# Design review: an antibody Fv against an ABM domain-containing protein

Target, an ABM domain-containing protein (possibly one domain of it): MKIHLTVILKSKLDNIELFSSKLKDLVAQSTKELACLQYDLHQDKEDSSIFIFHETWKDKAGLDNHNQQTYIKEFFAAAKTLLEVEPIVYSTSRVE

Starting Fv: VH: QVQLVQSGAEVKKPGASVKVSCKASGYIFTNFYMNWVRQAPRQGLEWMGMIDAADGETRYAQKFKDRVTMTRDTSTSTVYMELSSLRSEDTAVYYCARQYPFPWWPSIFYWGQGTLVTVSS VL: DIVMTQTPLSLSVTPGQPASISCRSSESLLNVYGGSDLYWYLHKPGQPPQLLIYLASNRESGVPDRFSGSGSGTDFTLKISRVEAEDVGVYYCMQSLQNLVTFGGGTKVEIK

The site spanned a helical stretch of the target (Lys73, Phe76, Ala77, Ala79, Lys80), a loop (Leu83, Val85, Glu86, Pro87) and a strand (Ile88, Val89, Tyr90). Binder residues carry H: for the heavy chain or L: for the light chain, target residues have no prefix, and numbering is sequential along each chain. All structures and binding effects described here were computed, and none was measured.

## 1. L:V32D

The first mutant replaced L:Val32 in CDR-L1 with aspartate. The valine's contacts were unknown, because the starting Fv could not be placed reliably on the target. The mutant was predicted to bind better and became the running best. L:Asp32 only grazed Lys73, so charge attraction was a plausible but unproven reason.

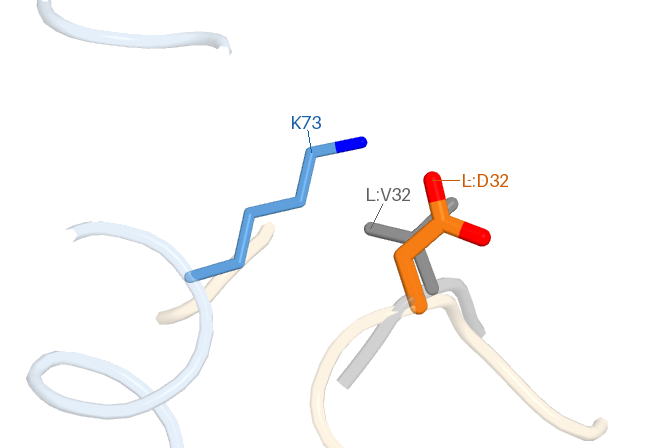
L:V32D beside Lys73, with the old binder laid onto the new pose; close-ups show old side chains in gray, new ones in orange and target residues in blue. Only one of the repeated predictions is pictured each time, with dashes for its possible hydrogen bonds; the text follows the consensus of the predictions, so the two can differ.

## 2. H:Y100R and L:Y33L

H:Tyr100 in CDR-H3 lay against Glu86 and Pro87, hydrogen-bonding to the proline's backbone. L:Tyr33 in CDR-L1 touched Lys73 and Phe76 and made a backbone hydrogen bond to Lys80. Replacing them with arginine and leucine was expected to reduce affinity, and neither was kept. The mutant had no dependable binding geometry, perhaps because one or both rings helped seat the Fv.

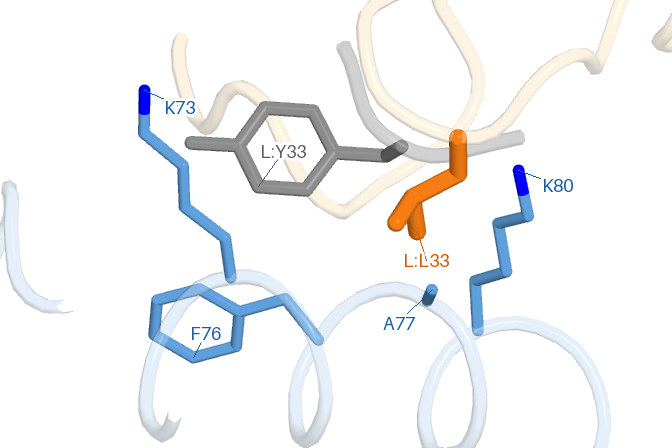
L:Y33L near Lys73, Phe76, Ala77 and Lys80, with the mutant laid onto the earlier pose.

## 3. H:F32Y and H:F102Y

Two phenylalanines received hydroxyls: H:Phe32 in CDR-H1, which touched Glu86, and H:Phe102 in CDR-H3, which lacked a consistent partner. Predicted to bind better, this mutant became the running best. H:Tyr32 added a hydrogen bond to Glu86, and H:Tyr102 met Val89. A hydroxyl suits a carboxylate, but either replacement could have supplied the gain.

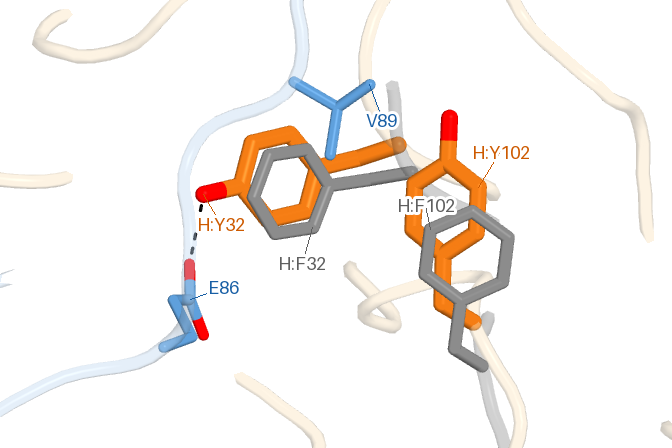
H:F32Y and H:F102Y with Glu86 and Val89.

## 4. L:G35D

Aspartate replaced L:Gly35, a CDR-L1 residue without lasting target contact. The replacement was expected to enhance affinity and was carried forward. L:Asp35 formed a salt bridge with Lys80, the likely source of the benefit, while H:Trp104 gained contact with Lys80 and Leu83.

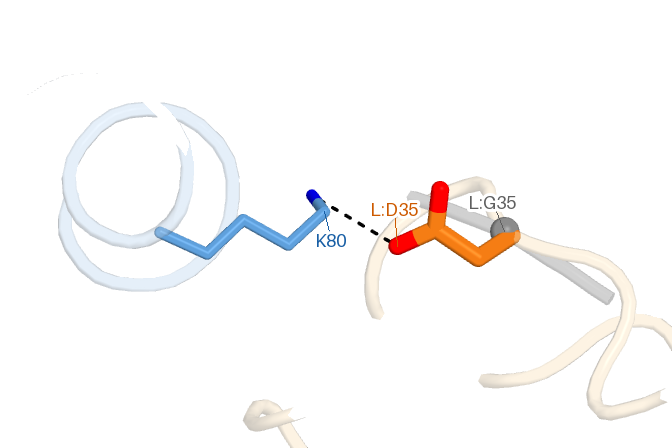
L:G35D with Lys80.

## 5. H:I28V and H:Y100F

H:Ile28 in CDR-H1, resting on Tyr90, was shortened to valine. H:Tyr100, against Glu86 and Pro87, became phenylalanine, lacking the hydroxyl for its bond to the Pro87 backbone. The pair was predicted to bind better and joined the running best. H:Val28 touched Ile88 as well as Tyr90. H:Phe100 kept the ring contacts without the hydrogen bond, and H:Trp104 left Lys80. That bond seemed dispensable here, though the contacts did not clearly explain the gain.

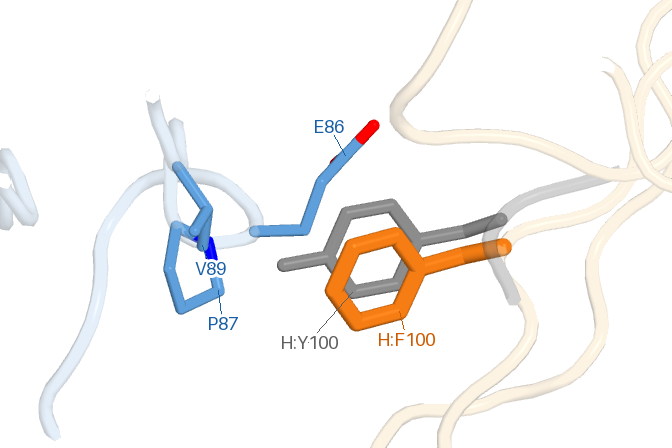
H:Y100F with Glu86, Pro87 and Val89.

## 6. H:W104F and L:N99G

H:Trp104 in CDR-H3, which lay against Phe76, Leu83 and Pro87, became phenylalanine. L:Asn99 in CDR-L3, with no regular partner, became glycine. The mutant was predicted to bind worse and was set aside. H:Phe104 held Phe76 and Pro87 but lost Leu83, while L:Gly99 gained no contact. The smaller ring was a likely cause, although this pair did not isolate it.

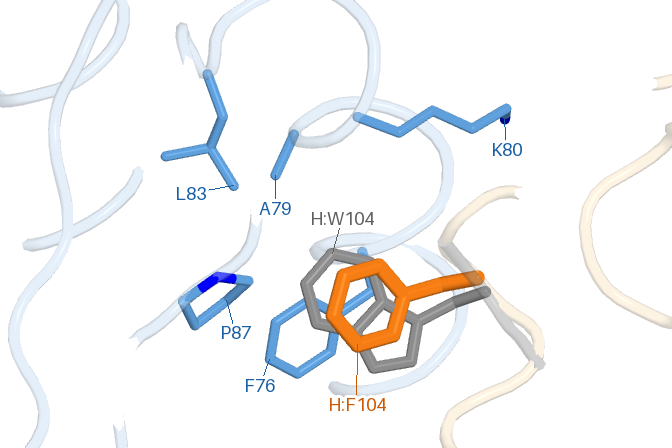
H:W104F with Phe76, Ala79, Lys80, Leu83 and Pro87.

## 7. H:V28I

H:Val28, in contact with Ile88 and Tyr90, was returned to isoleucine. Predicted affinity was about the same, so valine stayed. Isoleucine touched both residues too, suggesting that either aliphatic side chain fitted and that the gain in mutant 5 owed more to H:Y100F.

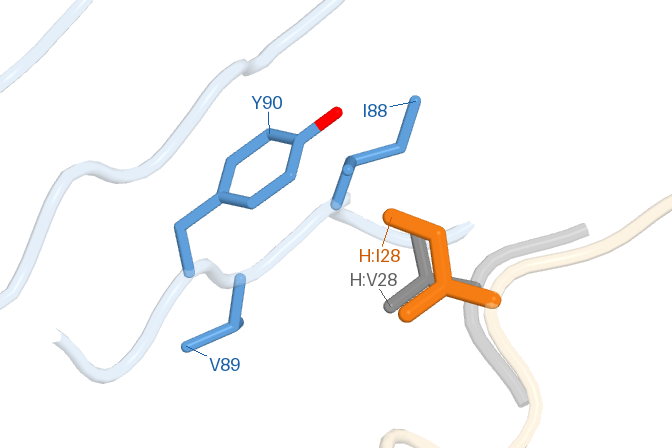
H:V28I with Ile88, Val89 and Tyr90.

## 8. L:D35K

This replacement reversed the charge of L:Asp35, the salt-bridge partner of Lys80. It was expected to reduce affinity, and aspartate was retained. L:Lys35 lost the bridge and merely brushed Ala77. CDR-H3 contacts also shifted: H:Trp104 left Leu83, it and H:Trp105 met Ala79, and H:Pro106 met Lys80. Together with mutant 4, this suggested a preference for negative charge beside Lys80.

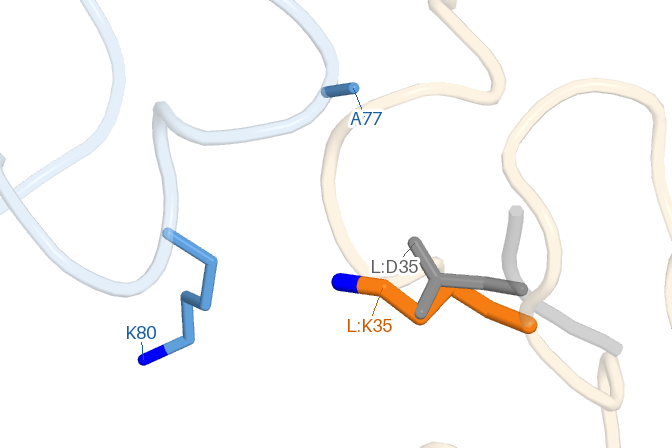
L:D35K with Ala77 and Lys80.

## 9. H:V28T and H:G56D

Threonine replaced H:Val28, which touched Ile88 and Tyr90, and aspartate replaced H:Gly56 in CDR-H2, which had no persistent contact. This mutant was predicted to bind worse, leaving the running best unchanged. H:Thr28 only skimmed Tyr90, H:Asp56 found no partner, and H:Asn31 lost its packing against Val89. Elsewhere, H:Trp105 settled against Pro87, L:Asp32 against Lys73 and L:Leu55 against Lys80. A hydroxyl in place of a methyl may have suited the hydrophobic strand poorly, but the added charge could also have mattered.

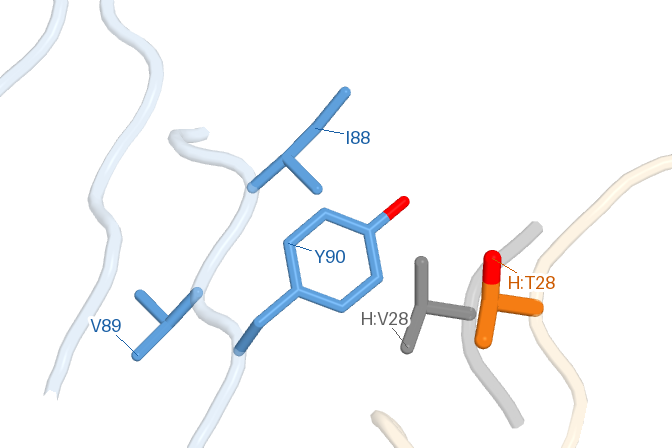
H:V28T with Ile88, Val89 and Tyr90.

## 10. H:W104F and L:N58H

Phenylalanine again replaced H:Trp104 at Phe76, Leu83 and Pro87, now alongside histidine for L:Asn58, a CDR-L2 residue with no sustained contact. The combination was expected to reduce affinity and was dropped. L:His58 did not engage the target, and H:Phe104 missed Leu83, again casting suspicion on ring size.

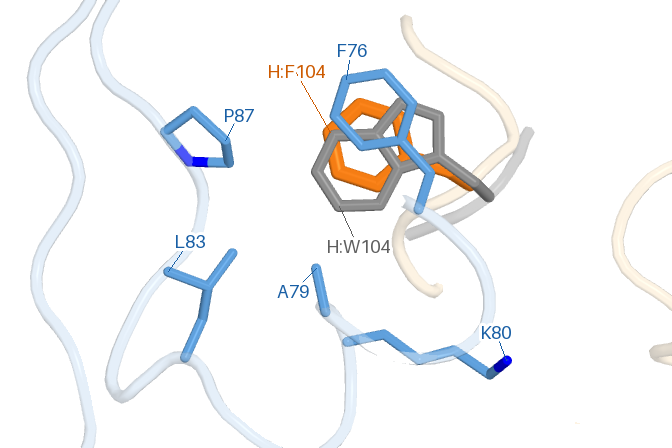
H:W104F amid Phe76, Ala79, Lys80, Leu83 and Pro87.

## 11. H:F100Y and H:W104F

H:Phe100, against Glu86 and Pro87, returned to tyrosine, while H:Trp104, against Phe76, Leu83 and Pro87, became phenylalanine. The running best stood, as this mutant was predicted to bind worse. H:Tyr100 regained its bond to the Pro87 backbone, H:Tyr102 met Val89, and H:Trp105 met Pro87. These apparently did not offset H:Phe104 losing Leu83 and H:Val28 losing Ile88.

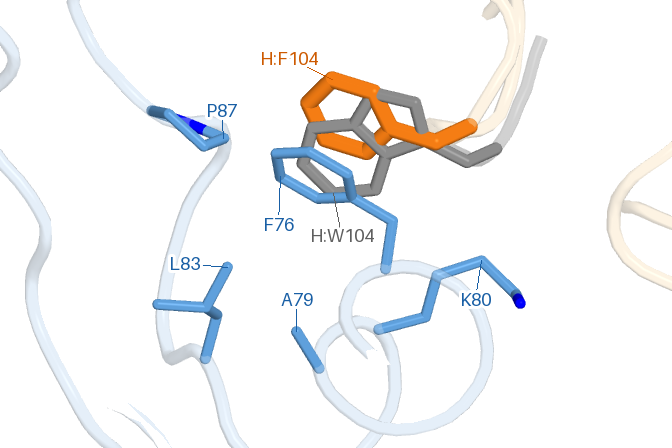
H:W104F beside Phe76, Ala79, Lys80, Leu83 and Pro87.

## 12. L:Y33E

Glutamate replaced L:Tyr33, which in the running best lay along Lys73 and Ala77. The replacement was expected to reduce affinity greatly and was not kept. L:Glu33 made only glancing contact with Lys73, Ala77 and Lys80, and H:Trp104 lost Leu83. Despite the nearby lysines, no salt bridge formed. This position probably needed a broad ring against the helix more than a charge.

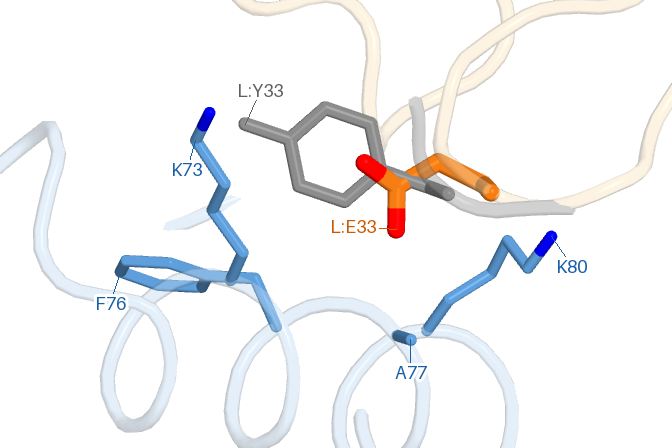
L:Y33E with Lys73, Phe76, Ala77 and Lys80.

## 13. H:Y32F and H:F100L

H:Tyr32, hydrogen-bonded to Glu86, reverted to phenylalanine, and H:Phe100, against Glu86 and Pro87, became leucine. Predicted to bind far worse, the mutant was discarded. H:Phe32 touched Glu86 without the bond, H:Leu100 scarcely reached Glu86 and Pro87, and H:Val28 lost Ile88. Contacts did appear between H:Tyr102 and Val89, H:Trp105 and Pro87, and L:Leu55 and Lys80. A looser fit around Glu86 was the likely problem, with each replacement's share unknown.

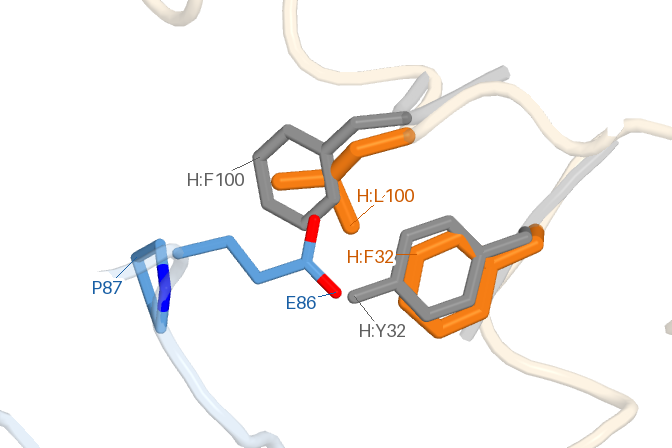
H:F100L and H:Y32F with Glu86 and Pro87.

## 14. H:W104F

Here H:Trp104, which touched Phe76, Leu83 and Pro87, became phenylalanine with no other replacement. This alone was expected to reduce affinity, so tryptophan remained. Leu83 contact disappeared, as in mutants 6, 10 and 11, supporting the inference that the larger indole spanned a hydrophobic patch too wide for phenylalanine.

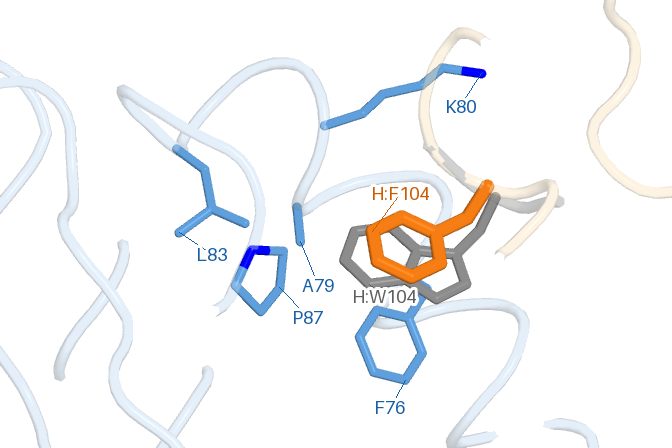
H:W104F near Phe76, Ala79, Lys80, Leu83 and Pro87.

## 15. H:F100Y and H:P101A

Tyrosine replaced H:Phe100 at Glu86 and Pro87, and alanine replaced its neighbor H:Pro101, which had no stable target contact. The mutant was predicted to bind far better and became the running best. H:Tyr100 kept the ring contacts and bonded to the Pro87 backbone. H:Ala101 found no partner, but H:Tyr102 met Val89, and H:Trp104 and L:Leu55 met Lys80. Tyrosine had shown no evident advantage in mutants 5 and 11, so removing proline's constraint may have let CDR-H3 settle more favorably. Neither replacement was tested alone.

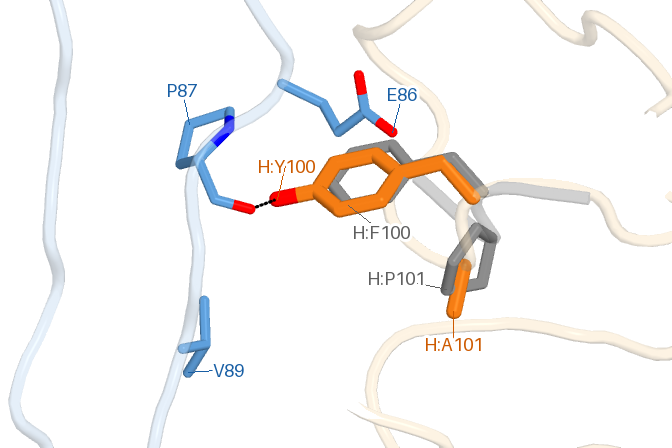
H:F100Y and H:P101A with Glu86, Pro87 and Val89.

## The final design

Mutant 15 was the overall best, predicted to bind far better than the start and with a confidently modelled interface. It carried H:I28V, H:F32Y, H:P101A, H:F102Y, L:V32D and L:G35D.

Final Fv: VH: QVQLVQSGAEVKKPGASVKVSCKASGYVFTNYYMNWVRQAPRQGLEWMGMIDAADGETRYAQKFKDRVTMTRDTSTSTVYMELSSLRSEDTAVYYCARQYAYPWWPSIFYWGQGTLVTVSS VL: DIVMTQTPLSLSVTPGQPASISCRSSESLLNDYGDSDLYWYLHKPGQPPQLLIYLASNRESGVPDRFSGSGSGTDFTLKISRVEAEDVGVYYCMQSLQNLVTFGGGTKVEIK

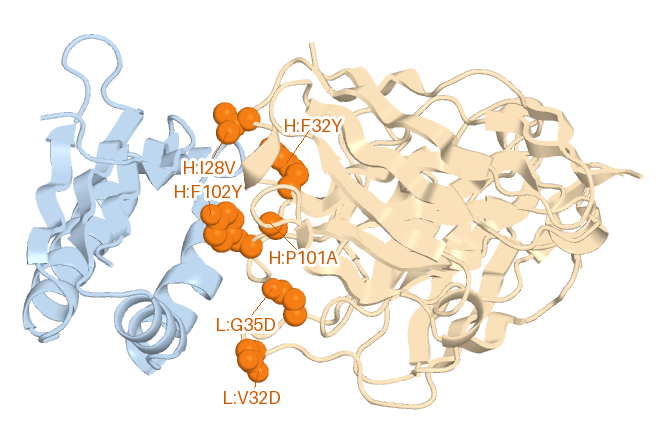
The whole final complex, with the target pale blue, the binder pale orange and side chains that differ from the start as orange spheres.

## What this target wants from a binder

Along the helix, the predictions favored acidic residues flanking an aromatic one. L:Asp32 and L:Asp35 formed salt bridges with Lys73 and Lys80 in the final model, while L:Tyr33 covered Lys73, Phe76 and Ala77. Between helix and loop, they favored the large ring of H:Trp104, reaching Phe76, Lys80, Leu83 and Pro87.

At Glu86 and Pro87, the favored designs had a hydrogen-bonding H:Tyr32 and an aromatic residue at H:100, best as tyrosine paired with H:Ala101. Along the strand, they had valine or isoleucine at H:28, with H:Tyr102 by Val89. Other final contacts were never tested by replacement: H:Asn31 bonded to the Val89 backbone, H:Arg98 formed a salt bridge with Glu86, H:Trp105 lay against Lys80, Leu83, Val85 and Glu86, and L:Leu55 touched Lys80.

The predictions argued directly against lysine at L:35, glutamate at L:33 and phenylalanine at H:104. On the weaker evidence of paired replacements, they also disfavored leucine at L:33, arginine or leucine at H:100, phenylalanine at H:32 and threonine at H:28.